The starting design is a 78-residue, four-helix minibinder aimed at a protein annotated as having a putative thioesterase domain. It sits against a patch rich in arginine.

Target: MSTTERHTLARKLVNFMRDEIPLAQTMDLNLHECDEEHLALVAPLSPNINDKGCAFGGSLVSVMTLNGWSLVELELRMRGLECDVFVGESTVRYLEPVWSDFVSEARLADGADWRTFFSTLATRGRARIEVSCRVPGTSEKPAATLEGRFVAKRRSPDAV

Starting design: GAVEKIRRLASRLLGIPPDVFDNFRQYFLEFKEKKGGKVTPEELYSLFKEFFFEDDDFPDYNKENLKEFLSAFLKEFN

The two are predicted to dock like this:
Amino acid sequence: MSTTERHTLARKLVNFMRDEIPLAQTMDLNLHECDEEHLALVAPLSPNINDKGCAFGGSLVSVMTLNGWSLVELELRMRGLECDVFVGESTVRYLEPVWSDFVSEARLADGADWRTFFSTLATRGRARIEVSCRVPGTSEKPAATLEGRFVAKRRSPDAV
Amino acid sequence: GAVEKIRRLASRLLGIPPDVFDNFRQYFLEFKEKKGGKVTPEELYSLFKEFFFEDDDFPDYNKENLKEFLSAFLKEFN
């Protein structure tokens, strides 16, 4: 039940991104895979090519950033929480050209945990979480990586 | 009363939920008790930054709103 519900929410979230973020629509971003601790998005190569015919670095970082954002947003929606989620900072590595449709896979960074994140969010109204994203390459090494710090902020009902 | 007025100010100026405000006020009161005296404006700002993860170089909160809130907070609860 929670896996099916999670996948349904992930599909709705991707639809939300495509409807509300024009760049996500242009990149043709879609859901690839979703489980308890992993969220993967897929983008076709053709709208995301650079001048050499491989994936544009700007598209790679954009897809990975949206992927990390989506992981956090999905966890919030699974719990019925409406928060504003932002990327605070990130580091991107471009390790190998990408000549095909590509996937970005997001997971919590080593040492991060949801329990501490949600406890802090509840008590302090904001919380940070580190997310690792990767685009698989032709070998076991990734073609690109993103290490990002994401911030969620609870909304006040009185804020205008 | 007075607590409610400052709680509403936190929500209006900073977007801080009422229950989070109450937690911050408790955090402040515990610090004040351990200190054994009045809290300085600089100390209150440091407590706020610690509690809300505010970065001086990349602040999330409007500076004038934060100054107004912290001044009113300290005046009322110190």
């Amino acid at each position: 039940m929670s896996t099916t519900e999670r996948h349904t929410l992930a599909r709705k979230l991707v639809n939300f991104m495509r409807d509300e973020i024009p760049l996500a629509q242009t990149m043709d971003l879609n859901l690839h895979e979703c489980d308890e601790e992993h969220l993967a998005l897929v983008a076709p190569l053709s709208p995301n090519i650079n001048d050499k015919g491989c994936a544009f670095g700007g598209s790679l970082v954009s897809v990975m950033t949206l992927n990390g954002w989506s992981l956090v947003e999905l966890e919030l929606r699974m719990r019925g929480l409406e928060c504003d989620v932002f990327v605070g900072e990130s580091t991107v590595r471009y390790l190998e050209p990408v000549w095909s449709d590509f996937v970005s896979e997001a997971r919590l960074a080593d040492g991060a945990d949801w329990r501490t994140f949600f406890s802090t969010l509840a008590t302090r109204g904001r919380a940070r979480i580190e997310v690792s994203c990767r685009v698989p390459g032709t070998s076991e090494k990734p073609a690109a990586t993103l290490e990002g710090r994401f911030v969620a902020k609870r909304r006040s009902p009185d804020a205008v | 009363g007075a607590v409610e007025k400052i709680r509403r100010l936190a929500s209006r100026l900073l977007g801080i939920p009422p229950d989070v405000f109450d937690n911050f006020r408790q955090y402040f009161l515990e610090f004040k008790e351990k200190k054994g005296g009045k809290v300085t404006p600089e100390e209150l700002y440091s407590l706020f930054k610690e509690f809300f993860f505010e970065d001086d170089d990349f602040p999330d909160y409007n500076k004038e709103n934060l100054k107004e809130f912290l001044s009113a907070f300290l005046k009322e609860f110190n």

One side of the binder meets a target loop: S11 hydrogen-bonds to the target's S156, P17 rests against R154 and S156, and D19 forms a salt bridge with R154. Nearby, the binder's V20 leans on the target's R124 and G125, and N23 hydrogen-bonds to the backbone of T123. On the other side, binder residues E50 to F53 and D60 meet the target's T120, R124, R126 and R128.

The structures and binding outcomes here are all computed predictions, with no affinity measurements behind them. Each step mutates the working design, the best binder so far, and is compared with it.

## Step 1: Positions 15, 53 and 62

What does G15->D/F53->Y/N62->L do to the starting design?

Result: It is predicted to bind better and becomes the working design. In the loop after helix 1, G15 only grazed the target, whereas D15 forms a salt bridge with target K153 and hydrogen bonds with K153 and S156. In helix 3, Y53 lies against target R126, where F53 lay against T120, R124 and R128. Position 62 has no lasting contact either way, and binder D60 lets go of R126. The new loop bonds look useful, but the three mutations share the credit.

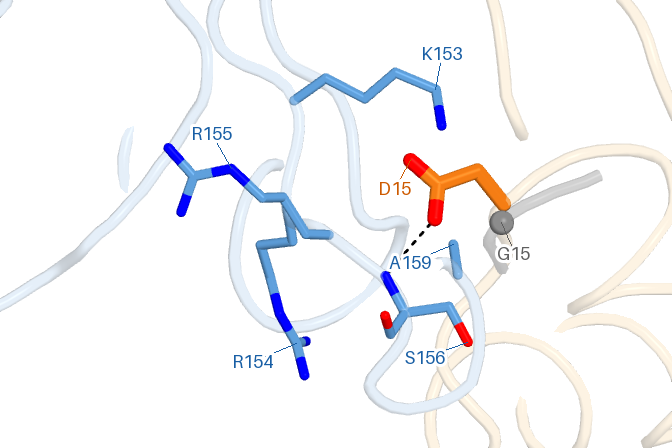
G15->D beside target K153 and S156, with the old side chain gray, the new one orange and target residues blue. In every panel, a dashed line is a polar contact in that particular model; the text counts only contacts that most of the models share.

## Step 2: Positions 11, 20 and 56

How does S11->D/V20->L/D56->N fare?

Result: It comes out far behind in the prediction. The variant cannot be placed reliably, so only the old contacts are known: S11 bonded to target S156, V20 touched R124 and G125, and D56, in the loop after helix 3, paired with R126, R128 and R149. Neutralizing an acid among arginines is plausibly costly, though the other mutations may matter too.

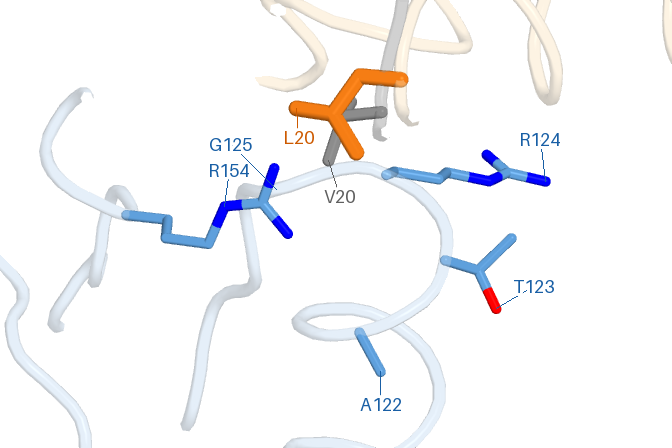
V20->L near target R124 and G125.

## Step 3: Position 50

What happens when E50->D shortens an acid in helix 3?

Result: The variant outperforms in silico, and D50 is carried forward. Both residues merely brush target R124, so direct contact does not explain the gain. Further along the binder, E54 trades backbone hydrogen bonds with target R128 for a salt bridge, D55 also pairs with R128, and the F52 backbone bonds to R126. The benefit may come from repositioning these neighbors.

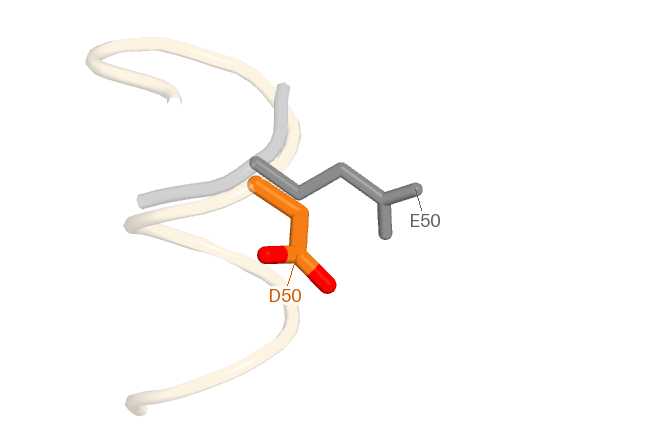
E50->D, with no target residue close enough to be drawn.

## Step 4: Position 54

What is the effect of E54->N, in the loop after helix 3?

Result: A predicted loss. N54 still touches target R128, but its neutral amide cannot keep the salt bridge, and the bridge from binder D55 disappears too. Charge pairing seems to add something that contact alone does not.

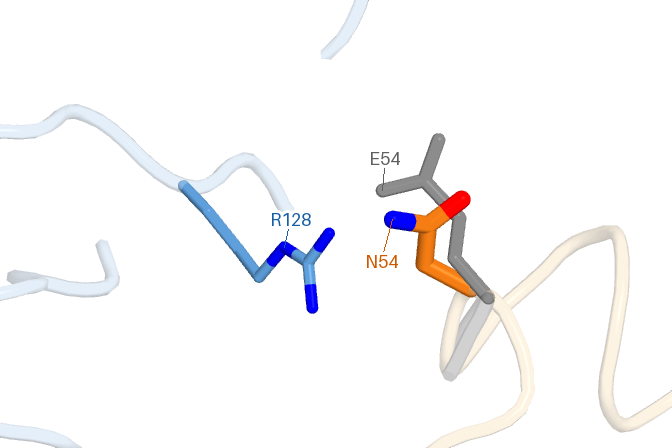
E54->N beside target R128.

## Step 5: Positions 17, 52, 53 and 55

Where does P17->A/F52->I/Y53->F/D55->S land?

Result: It is predicted to bind much worse. Previously, P17 rested on target R154 and S156, F52 and Y53 engaged R126, and D55 paired with R128. Both sides of the interface change at once and no trustworthy placement emerges, so no single mutation can be blamed.

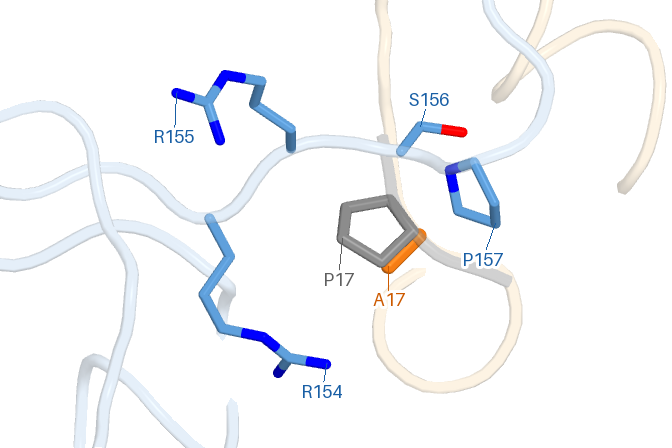
P17->A near target R154 and S156.

## Step 6: Position 19

How does D19->E, a longer acid in helix 2, compare?

Result: It underperforms in silico. E19 keeps the salt bridge that D19 made with target R154, so the contacts leave the loss unexplained. A longer, more flexible side chain may cost more to hold in place.

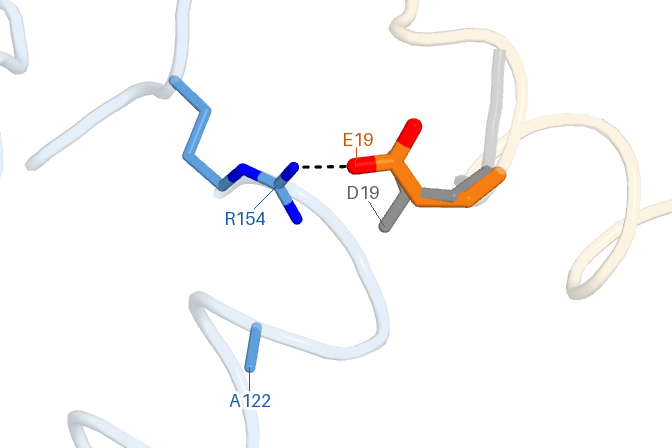
D19->E near target R154 and A122.

## Step 7: Positions 15, 17, 53 and 62

What follows from D15->G/P17->F/Y53->F/L62->N?

Result: A large predicted loss. The binder shifts, and the bulky F17 spreads across target R154 to P157. G15 gives up the aspartate's bonds to K153 and S156, F53 hardly reaches R126, and position 62 stays out of contact. Binder F58 and D60 find target F86 and K153, while S11, P18 and V20 each lose a partner. The new contacts apparently fail to replace the old.

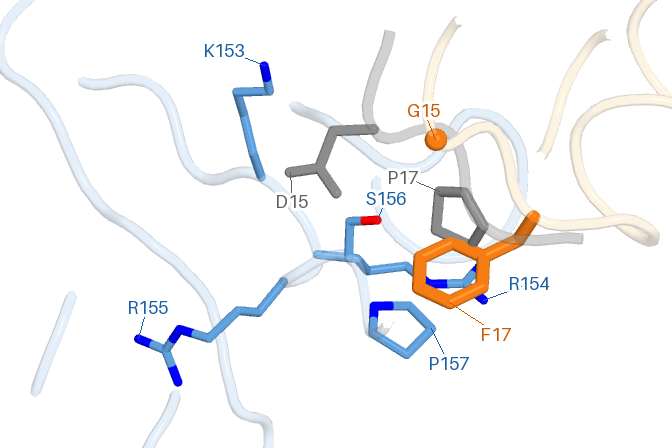
P17->F and D15->G beside the target stretch from K153 to P157.

## Step 8: Positions 15, 53 and 71

And D15->G/Y53->F/S71->K?

Result: This variant falls far behind in the prediction. G15 only skims the target loop, and F53 leaves target R126 for T120, R124 and R128. Binder E54 switches from R128 to R126, which D56 releases. Position 71 in helix 4 makes no lasting contact before or after, so suspicion falls on the two reversions.

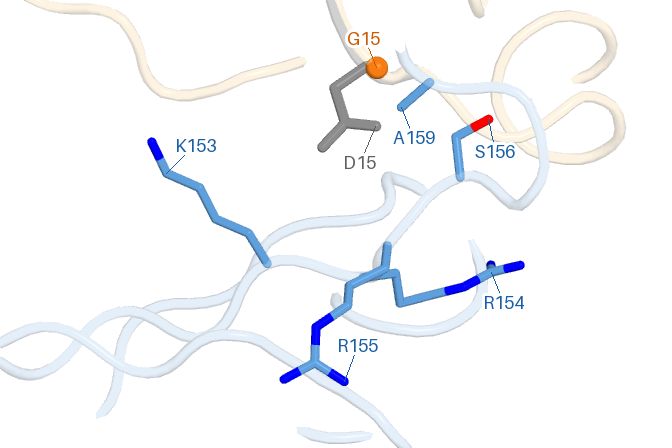
D15->G near target K153, S156 and A159.

## Step 9: Position 15

What does D15->G do by itself?

Result: Predicted binding is much worse. D15 bonded to target K153 and S156 and leaned on R155, while glycine just grazes R154 and S156. Across the interface, binder F52 and Y53 lose their hold on target R126. The aspartate seems to help seat the whole binder, despite lying near the target's similarly charged D84.

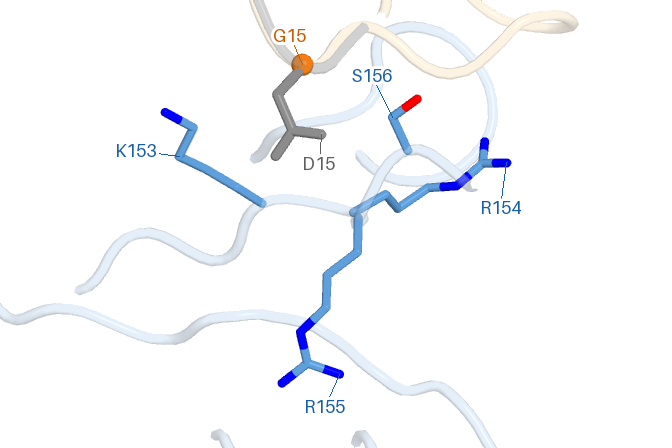
D15->G alongside target K153, R154, R155 and S156.

## Step 10: Positions 17, 50, 51 and 52

How does P17->A/D50->S/F51->L/F52->L turn out?

Result: It underperforms badly in silico. The mutations replace the proline against target R154 and S156, the acid near R124, and the phenylalanines at R124 and R126. Flat aromatic rings often suit arginine, which may be part of the story, but the variant's position is too uncertain to say.

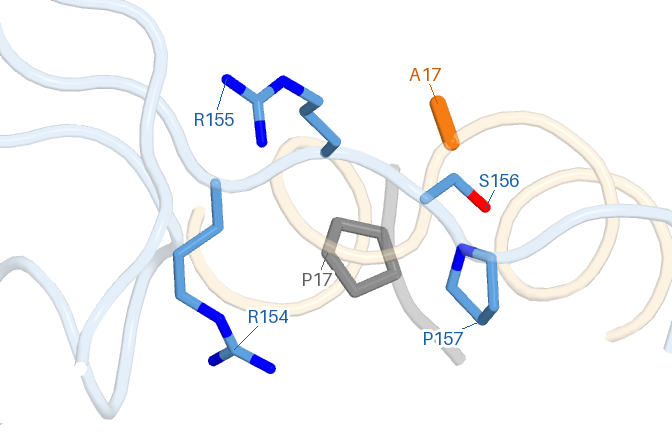
P17->A near target R154 and S156, with the variant laid onto the working design's pose.

## Step 11: Position 15

What about a small, neutral, polar residue, with D15->T?

Result: It is predicted to bind worse. T15 touches target S156 but makes neither of the aspartate's hydrogen bonds, and binder P17 slips off S156. The drop is milder than with glycine, suggesting that threonine fills the site only in part.

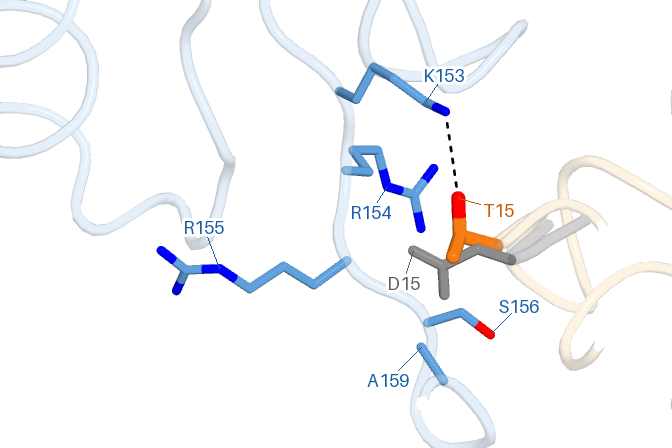
D15->T near target K153 and S156.

## Step 12: Position 18

What comes of P18->F at the start of helix 2?

Result: The prediction puts it behind. P18 nestled against target P157, whereas the larger F18 finds no stable partner. Proline also suits the first turn of a helix, so both fit and backbone shape may suffer.

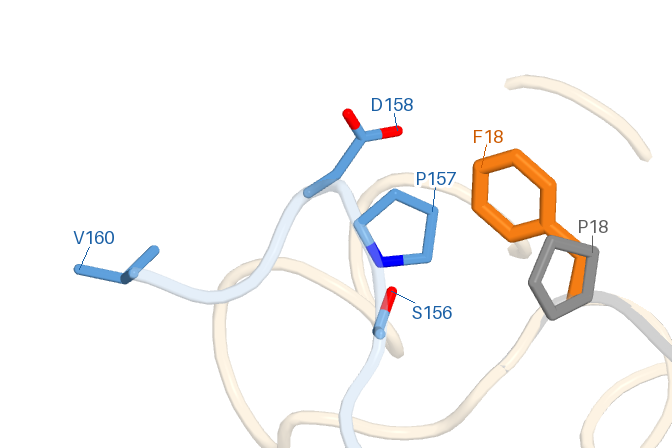
P18->F near target S156, P157 and D158.

## Step 13: Position 14

How does L14->M, at the end of helix 1, affect things?

Result: The prediction is essentially unchanged, and the working design keeps L14. Leucine had only a glancing contact with target K153. M14 bonds to it through the backbone, while binder P17 loses touch with S156. Either hydrophobic side chain seems acceptable.

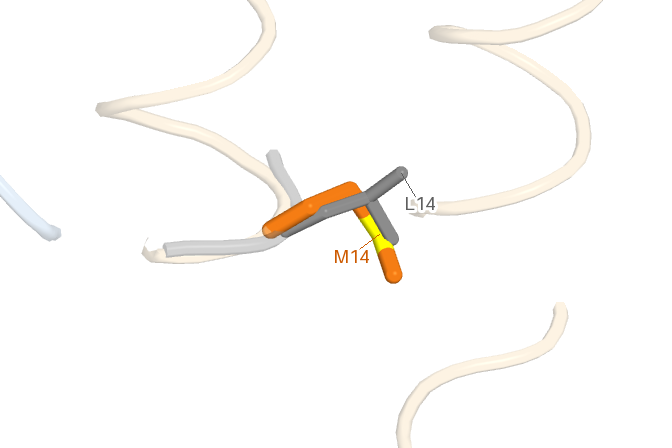
L14->M, with no target residue near enough to appear.

## Step 14: Positions 27, 50 and 53

What is the outcome of Y27->E/D50->K/Y53->F?

Result: The predicted loss is large. Position 27 in helix 2 stays clear of the target, K50 brushes target R124 as D50 did, and F53 remains on R126, adding a backbone hydrogen bond. Binder E54 and D55 both lose their salt bridges to R128. A lysine near so many arginines may be unwelcome, but its effect is not isolated.

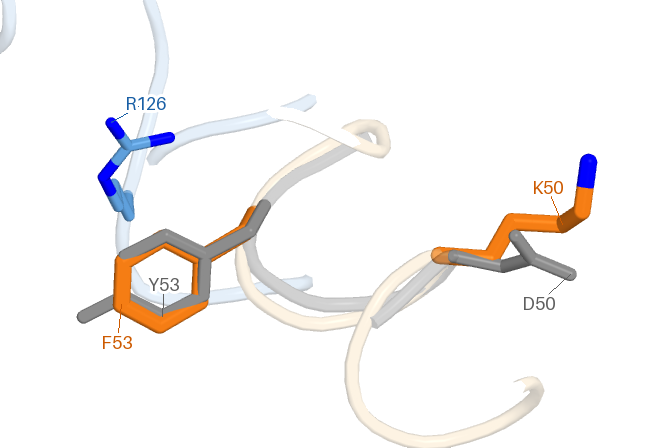
Y53->F and D50->K, shown with target R126.

## Step 15: Position 53

What happens when Y53->F alone removes the ring's hydroxyl?

Result: The variant is predicted to bind far worse. The ring moves from target R126 to T120, R124 and R128, binder E54 loses R128, and D56 loses R126. Tyrosine may help organize this region, although its hydroxyl shows no hydrogen bond to the target and phenylalanine does not always move this way. The preference is clearer than its cause.

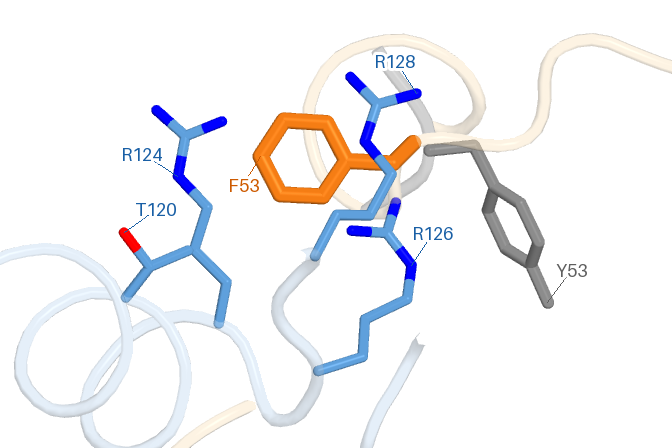
Y53->F among target T120, R124, R126 and R128.

## Step 16: Positions 15, 20, 53 and 54

How does D15->G/V20->A/Y53->F/E54->G compare?

Result: It trails by a wide margin in silico. G15 again lacks the loop bonds, A20 keeps target R124 but no longer reaches G125, and G54 abandons R128. F53 stays against R126. Since the mutations at 15 and 53 are each costly alone, this says little about the other two.

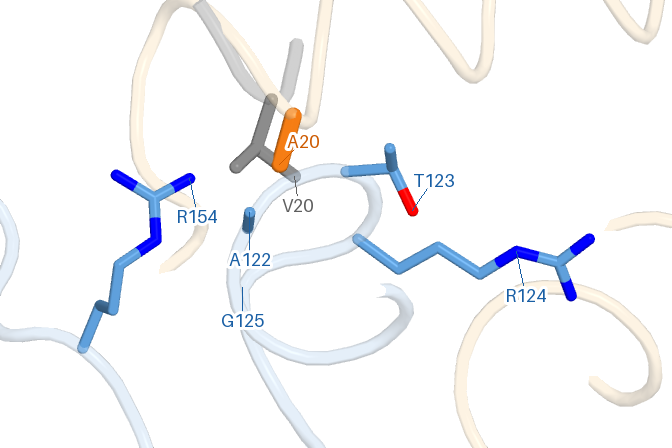
V20->A near target R124 and G125.

## Step 17: Position 23

What does another acid do, with N23->E in helix 2?

Result: It brings a steep predicted loss. N23 hydrogen-bonded to the backbone of target T123, which E23 scarcely reaches. Asparagine can donate a hydrogen bond to a backbone carbonyl and charged glutamate cannot, a likely reason why an acid fits poorly here.

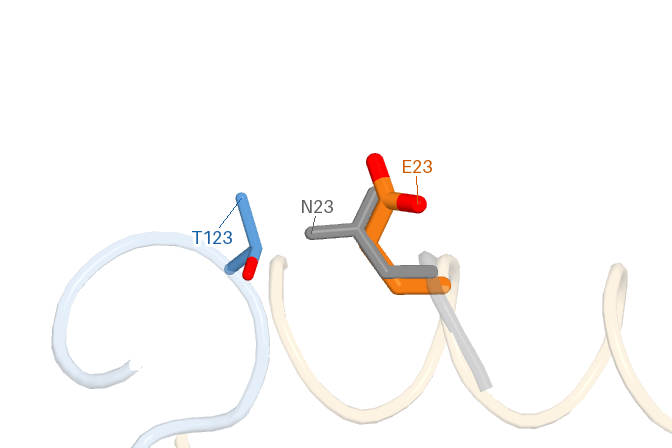
N23->E beside target T123.

## Step 18: Position 15

How does a long hydrophobic residue fare, with D15->M?

Result: It comes out far behind in the prediction. M15 touches target A159 but makes no bonds to K153 or S156, and across the interface binder E54 swaps R128 for R126. Together with glycine and threonine, this suggests that the site favors aspartate's charge and hydrogen bonding over bulk.

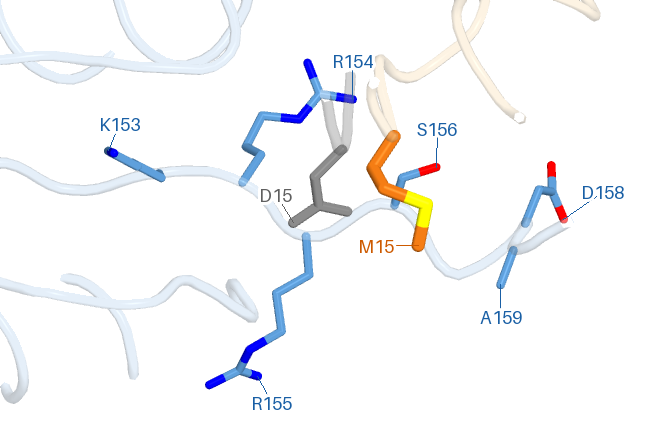
D15->M near target K153, S156 and A159.

## Step 19: Positions 1, 46, 56 and 63

What does G1->N/S46->D/D56->E/K63->E do?

Result: A predicted gain, and all four mutations are kept. Only position 56 has lasting target contact: E56 retains the salt bridges to target R126 and R128 but drops R149. The binder's F52 backbone moves its bond from R126 to R128, and D55 leaves R128. D46 and E63 make the binder more negative, which may suit this positive patch from a distance, but the contacts do not single out a cause.

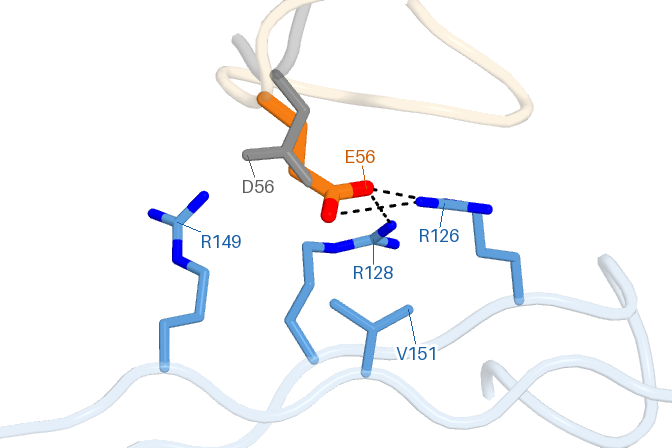
D56->E near target R126, R128 and R149.

## The final design

The best design overall combines steps 1, 3 and 19. It is predicted to bind far better than the start, and its interface is modelled with confidence.

Final design: NAVEKIRRLASRLLDIPPDVFDNFRQYFLEFKEKKGGKVTPEELYDLFKDFFYEDEDFPDYLEENLKEFLSAFLKEFN

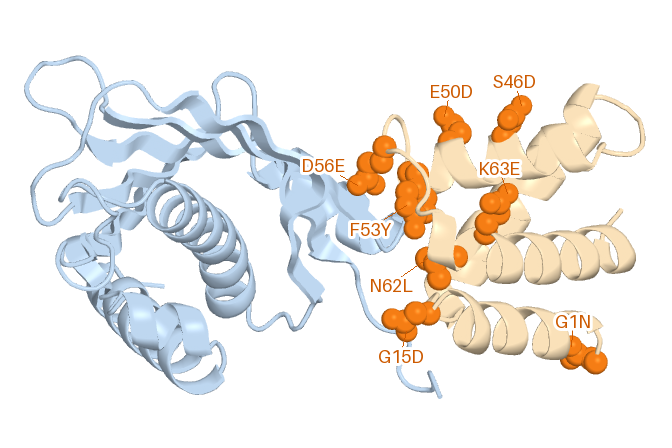
The final complex, with the target pale blue, the binder pale orange and side chains that differ from the start as orange spheres.

## What this target wants

Along the target stretch from K153 to P157, the predictions favor short polar side chains and compact rings. Aspartate at binder position 15 beats glycine, threonine and methionine, aspartate at 19 beats glutamate opposite R154, and proline at 18 beats phenylalanine against P157. Binder S11, P17 and V20 also contribute contacts, though none is tested alone. The backbone of target T123 is better served by asparagine at 23 than by glutamate.

Around the target's arginines, the predictions favor aromatics followed by acids. Binder F51 lies against R124 and Y53 against R126, while E54 pairs with R128, D55 with R149, and E56 with R126 and R128. Just upstream, position 50 does better with aspartate than glutamate.

The changes to avoid are replacing D15, removing the Y53 hydroxyl, neutralizing E54 and putting an acid at 23. Negative charge looks most useful where it can meet a lysine or arginine, and even there, side-chain length matters.